Scientist: Our target is the DNA-binding protein HU, from FCB group bacteria. The site spans a helical surface and neighbouring strand and loop residues.

The target sequence is: MTRAKIASVISEATGLSKKETEIVVEGFIRCVIDSLKRNETVEIRGFGTFKNNIKHPRIARNPKTGEKISLGRRYIPMFKVSKEFKKAVQDELTGKK

The starting minibinder, 85 residues long, is: SEAEIEARFDPEARRLYRKLRREYRKARRKARRILRSGKKPTPKQRKAIRRARLIAVFLAIARAVDGSSFQRTFLPWALAYLPSQ

Computed backbone of the complex, before any changes:
């Protein structure tokens, strides 16, 4: 599902124009990215949390060449699903109640 | 509750959130007057109804998200977008 498709679905559900909905979707995405650029979390209850996973500096080896690679501190953006999200997906796909 | 939602904001984000709520109340009153008339809305009136819906969506996003950094970016952006409509 693309951003344009998401905007179309929301547009039909809300009565907003597709253009207005696209702007809202883009604004939300931009604000999440900007928050993570500041290393601050974005939590949406019942859905999940956007945050950075922080990898500490280490020395590694290139598996192809064997060369030492110095890895500095790294910030890896991630999405951690909520318990409610996990349960909803599991229940639907397994048919459990 | 509104009190629980506002408690998640730092003071600046809370001020901006309250400003957005005031904009919503104004837009909603205008939209409700149009809809109560029972007449087919003009293009200008339809725009006013859509504006009320747009602010309601902005408020729904602000209420759903916990994160003062997000709100400090999102709320000023949403408020700045509204005059351009």
């Amino acid at each position: 599902m693309t951003r344009a498709k998401i905007a179309s679905v929301i547009s039909e559900a809300t009565g907003l124009s597709k253009k207005e909905t696209e702007i809202v979707v883009e604004g939300f995405i931009r604000c999440v990215i900007d928050s993570l650029k500041r290393n601050e979390t974005v939590e949406i209850r019942g859905f999940g949390t956007f945050k950075n996973n922080i990898k500490h500096p280490r020395i590694a080896r290139n598996p192809k060449t064997g060369e030492k690679i110095s890895l500095g501190r790294r910030y890896i953006p991630m999405f951690k699903v909520s318990k409610e999200f996990k349960k909803a997906v599991q229940d639907e796909l397994t048919g459990k109640k | 509750s509104e009190a629980e939602i506002e408690a998640r904001f730092d003071p600046e984000a809370r001020r901006l959130y309250r400003k957005l709520r005031r904009e919503y109340r104004k837009a909603r009153r205008k939209a409700r007057r149009i809809l109560r008339s029972g007449k087919k809305p003009t293009p200008k009136q339809r725009k006013a109804i859509r504006r009320a819906r747009l602010i309601a969506v902005f408020l729904a996003i602000a209420r759903a998200v916990d994160g003062s950094s997000f709100q400090r970016t999102f709320l000023p952006w949403a408020l700045a977008y509204l005059p351009s409509q």

Colleague: All structures and binding effects here are inferred by computation, not observed. Each design mutates the best binder so far, which we call the reference.

Scientist: Does combining R8→Y, R63→V, G67→K and F74→Y strengthen the binder's hold?

Colleague: No, predicted binding gets far weaker. In the reference, R8 lies near target R45, loop residue G67 grazes target T41, R63 has no stable contact, and F74 rests against target C31. A hydroxyl may suit that last spot poorly, but the variant has no reliable pose to check.

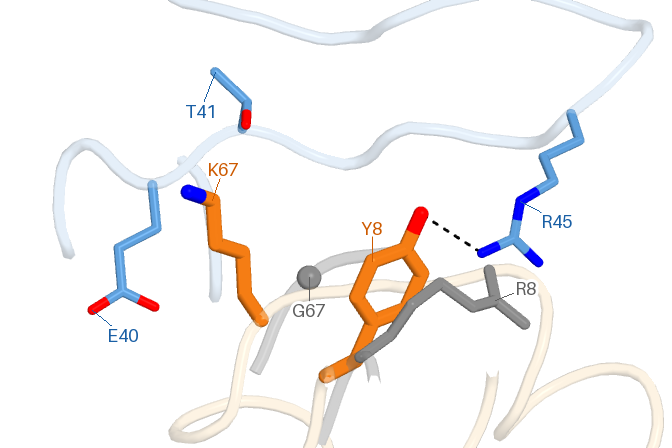
Binder G67→K and R8→Y near target E40, T41 and R45, with old side chains gray, new ones orange and target residues blue. These views use one predicted model apiece and draw its polar contacts as dashes; the text follows the consensus of the predictions, so the two can differ.

Scientist: Can you tell me whether R8→D, D66→H and F74→I damage the interface?

Colleague: Yes, predicted binding suffers badly. Binder D66 normally pairs backbones with target E43, and isoleucine removes the ring against target C31. The variant can't be placed with confidence, so the culprit is unclear.

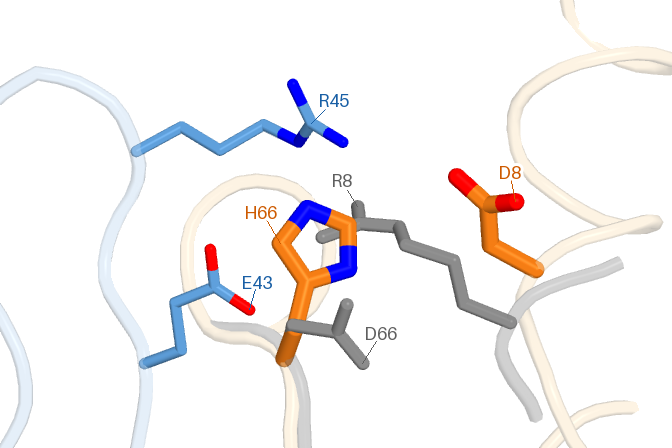
Binder D66→H and R8→D near target E43 and R45.

Scientist: Is R50→G, V57→K and F70→Y an upgrade or a downgrade?

Colleague: A large predicted downgrade, with no dependable pose. Binder F70 nestles among target F28, C31, V32 and V42, where burying a hydroxyl could be costly. But lysine also puts charge near target L16 and V24, and glycine may loosen binder helix 3.

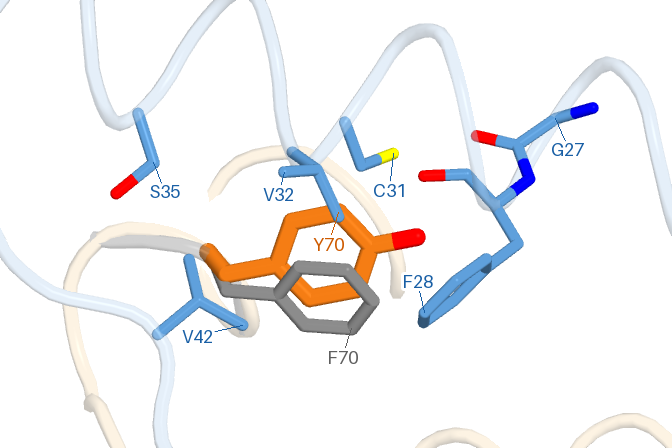
Binder F70→Y, overlaid on the earlier pose, among target F28, C31, V32 and V42.

Scientist: Is R53→K worth pursuing?

Colleague: Not for binding, which is predicted to be about unchanged. Both side chains lean on target L16 from helix 3, probably through their similar hydrocarbon stems. The starting design remains the reference.

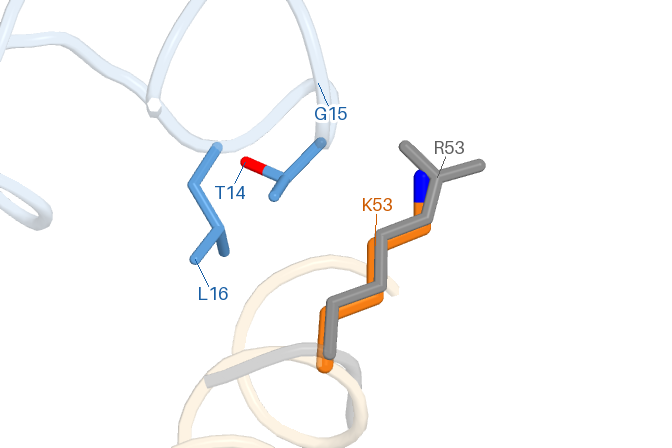
Binder R53→K beside target T14, G15 and L16.

Scientist: T73→N with W77→F: keep or toss?

Colleague: Keep; predicted binding improves, making this the reference. On helix 4, N73 gives up threonine's hydrogen bond to target R38 and only brushes target C31. F77 still covers target I23 and G27, and binder F74 now reaches that glycine too. The smaller ring may let the helix settle closer, though neither mutation is isolated.

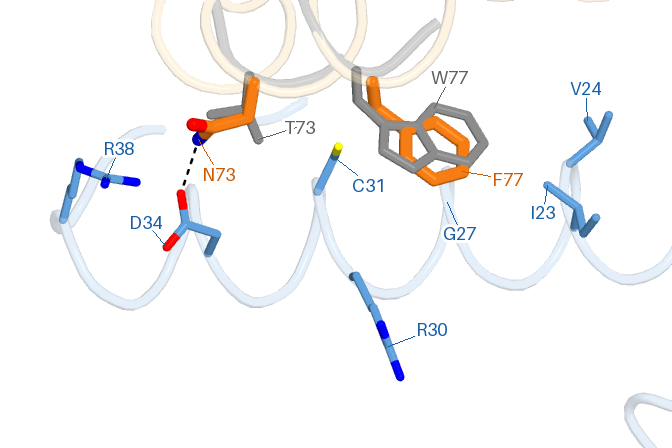
Binder W77→F and T73→N near target I23, G27, C31 and R38.

Scientist: Does Y81→L tighten the hold?

Colleague: No, computed binding stays roughly level, so Y81 stays. Either helix 4 side chain meets target I23, suggesting that contact needs no ring. Binder F74 loses its contact with target G27 at no evident cost.

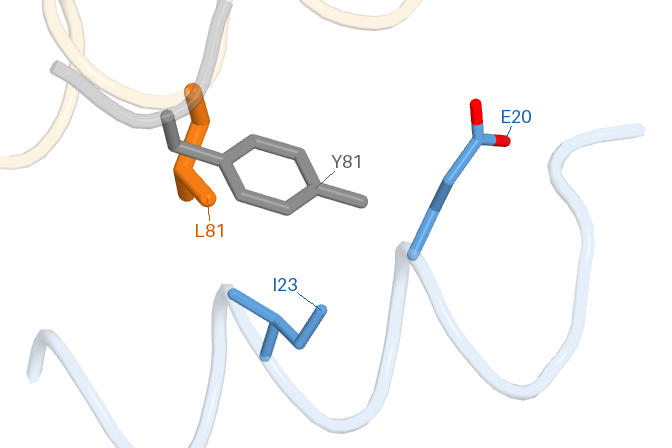
Binder Y81→L beside target E20 and I23.

Scientist: Do F77→A and Y81→F harm the interface?

Colleague: Yes, binding is expected to suffer, and the pose becomes uncertain. Alanine probably can't fill the space over target I23 and G27, although the accompanying loss of the binder's Y81 hydroxyl could contribute.

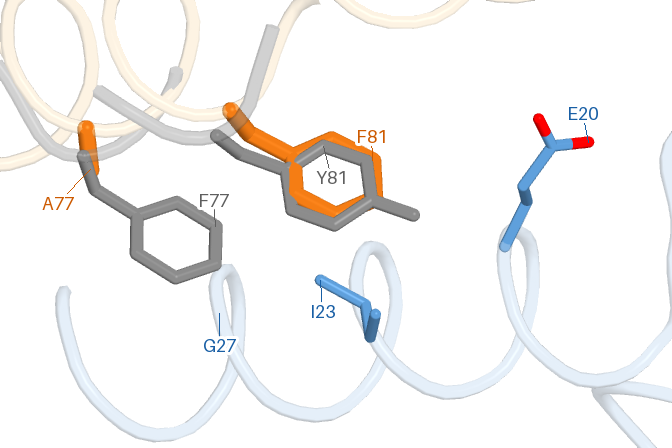
Binder Y81→F and F77→A near target E20, I23 and G27.

Scientist: R53→L, D66→E, N73→R and F74→Y: upgrade or downgrade?

Colleague: A steep predicted downgrade, without a trustworthy pose. E66 keeps a negative charge where the binder meets target E43, and R73 could repel target R38. Tyrosine again replaces F74, which lies against target G27, F28 and C31. Any of these might matter.

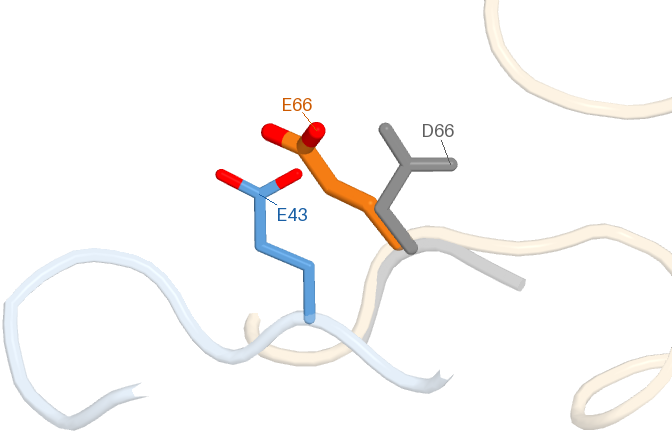
Binder D66→E beside target E43.

Scientist: Is D66→R alone worth pursuing?

Colleague: Yes, it's predicted to bind better and becomes the reference. The loop keeps its backbone hydrogen bond to target E43, and arginine now lies against that glutamate. Replacing a repelling charge with an attractive one plausibly outweighs having target R45 nearby.

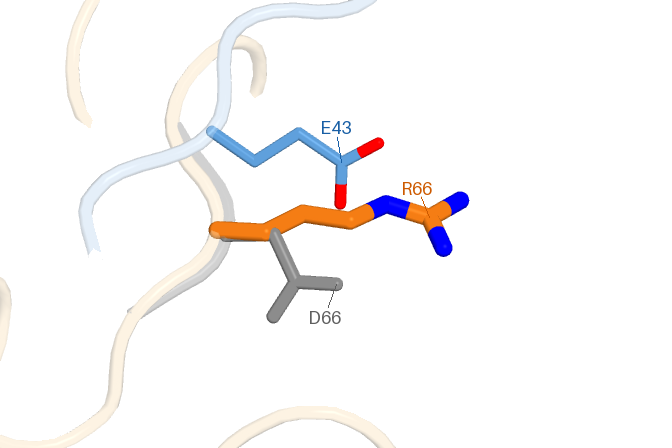
Binder D66→R beside target E43.

Scientist: R66→D, Q71→A and N73→T: keep or toss?

Colleague: Toss; modelled binding worsens greatly. D66 forms a salt bridge with target R45 and T73 regains its hydrogen bond to target R38, while position 71 makes no lasting contact. Yet aspartate again sits by target E43, and binder S69 trades some contacts. Renewed repulsion may outweigh the added polar bonds.

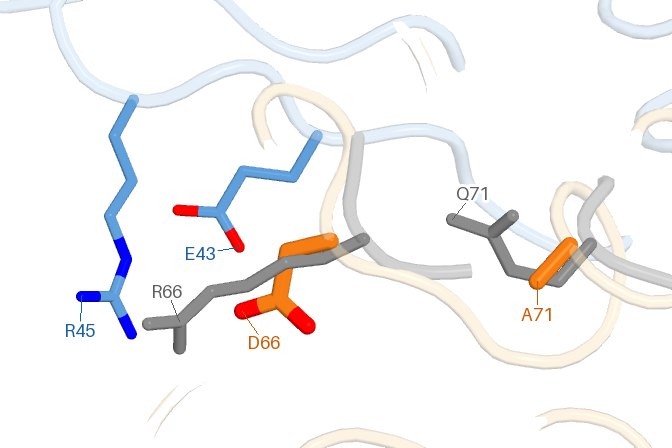
Binder R66→D and Q71→A, with target E43 and R45.

Scientist: Do R50→K and L54→M strengthen binding?

Colleague: No, it's predicted to weaken. Both original helix 3 residues sit against target L16, and R50 forms a salt bridge with target E20. K50 loses that bridge and only skims the surface, while M54 shifts to target E20, I23 and V24. The new packing apparently doesn't compensate.

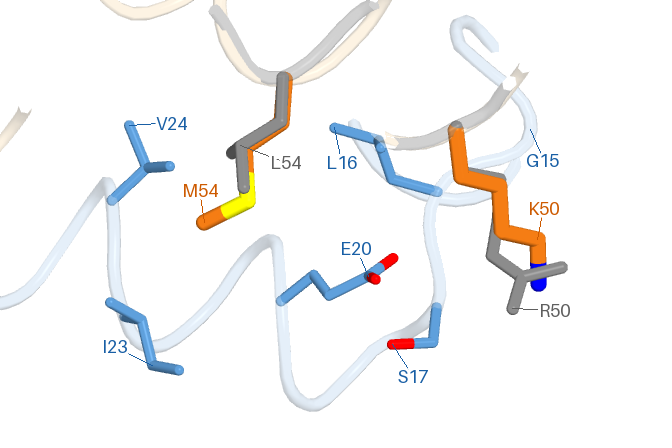
Binder L54→M and R50→K near target L16, E20, I23 and V24.

Scientist: Would F58→M, A62→V, P76→R and Y81→L damage the interface?

Colleague: No, predicted binding benefits, and all four enter the reference. M58 and L81 preserve contacts with target V24 and I23 respectively; V62 and R76 have no steady partner. Binder I61 and F74 gain packing against target F28, though binder R72 nears the like-charged target R38. Replacing proline may regularize helix 4, but no single mutation can take the credit.

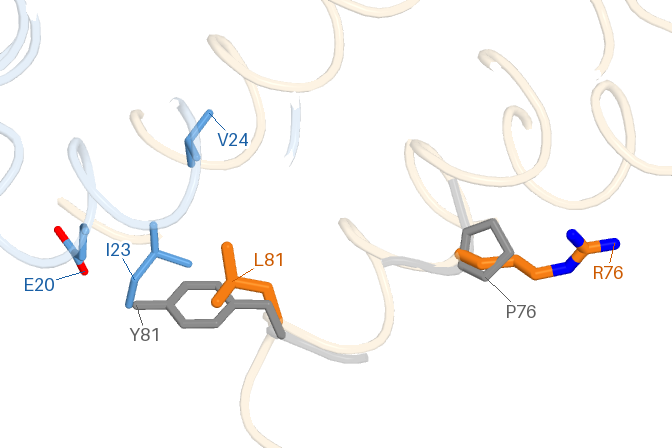
Binder Y81→L and P76→R, with target E20, I23 and V24.

Scientist: Is K40→P, M58→I, R66→D and L81→Y an upgrade or a downgrade?

Colleague: A large computed downgrade. I58 scarcely reaches target V24, and D66 restores the like-charge pairing with target E43; both are plausible causes. Binder F70 also loses a backbone hydrogen bond to target S35. Y81 still meets target I23, and loop position 40 stays out of contact.

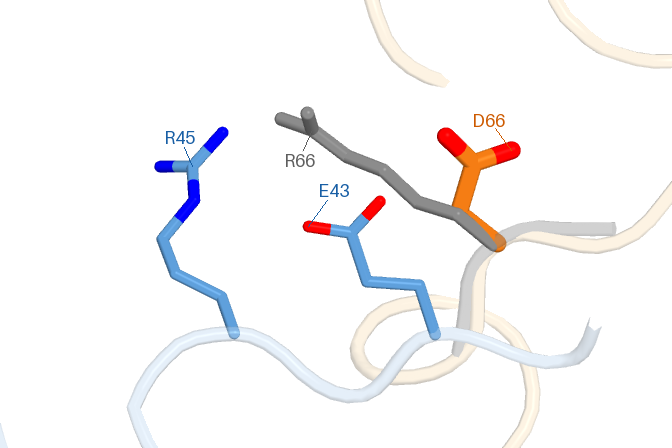
Binder R66→D near target E43 and R45.

Scientist: Is T42→S worth taking further?

Colleague: Not for binding; the prediction hardly moves. Neither residue in this binder loop engages the target, so T42 stays.

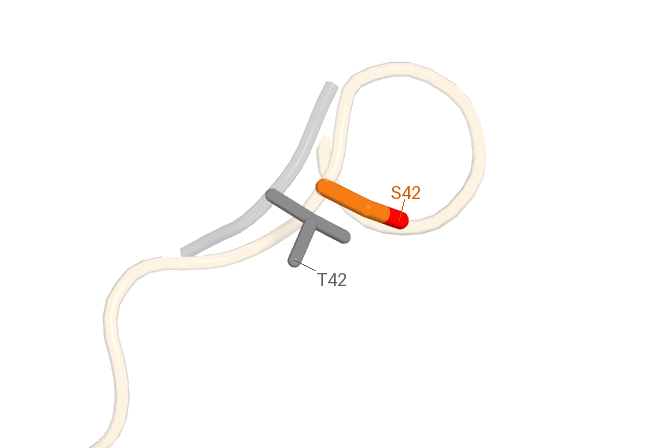
Binder T42→S, with no target residue close enough to draw.

Scientist: S68→D, Q71→V and P83→A: keep or toss?

Colleague: Keep; predicted binding improves, giving a new reference. S68 only brushes target E40, and none of the replacements touches the target consistently, so contacts don't explain the gain. All lie in helix 4, whose shape or stability might benefit.

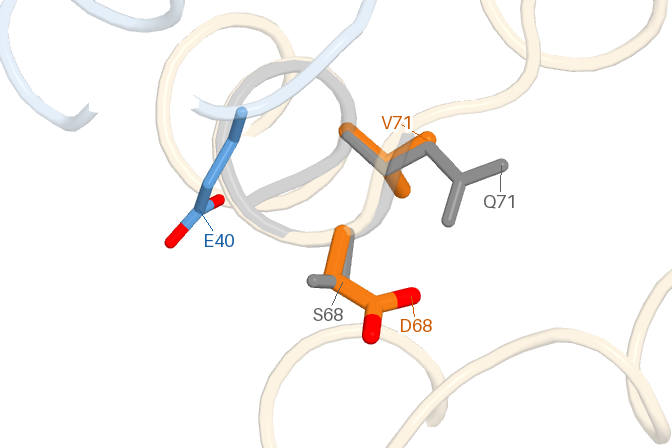
Binder S68→D and Q71→V, with target E40.

Scientist: Do A64→R and S69→N strengthen the hold?

Colleague: No, predicted binding stays about the same, so neither is adopted. Where alanine makes only glancing contact, R64 lies against target I44 and bonds to the backbone of target R45. N69 trades serine's side-chain bond to target E40 for bonds to target D34 and S35. Such bonds may merely repay the cost of displacing water.

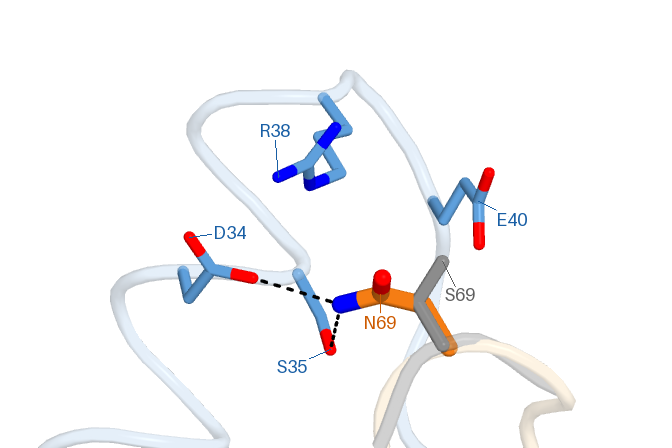
Binder S69→N among target D34, S35, R38 and E40.

Scientist: Which design is best overall?

Colleague: The one carrying F58→M, A62→V, D66→R, S68→D, Q71→V, T73→N, P76→R, W77→F, Y81→L and P83→A. It's predicted to bind far better than the start, with a confidently modelled interface.

Its sequence is: SEAEIEARFDPEARRLYRKLRREYRKARRKARRILRSGKKPTPKQRKAIRRARLIAVMLAIVRAVRGDSFVRNFLRFALALLASQ

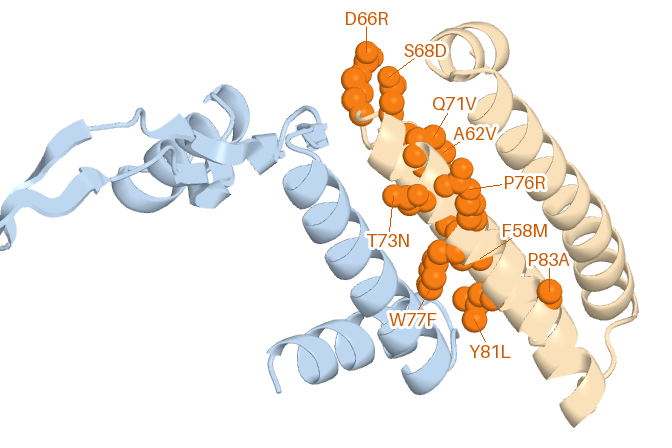
The final complex, with the target pale blue, the binder pale orange and side chains that differ from the start as orange spheres.

Scientist: So what does this target want from a binder?

Colleague: The predictions favor a nonpolar face over its helical surface. Binder F70, F74 and F77 cover the patch from target I23 to V32, while binder L54, M58 and L81 meet target L16, V24 and I23 respectively. Leucine or tyrosine serves at binder position 81.

Along the target's strand, they favor binder V65 against target I44 and arginine at 66, pairing backbones with target E43. That arginine is the only gain traced to a single mutation. Binder S69 supplies hydrogen bonds to target R38 and E40.

They disfavor designs with an acid at binder position 66, tyrosine at 70 or 74, alanine at 77, or R50 replaced, though those warnings largely rest on combined mutations. Extra hydrogen bonds alone don't ensure better predicted binding.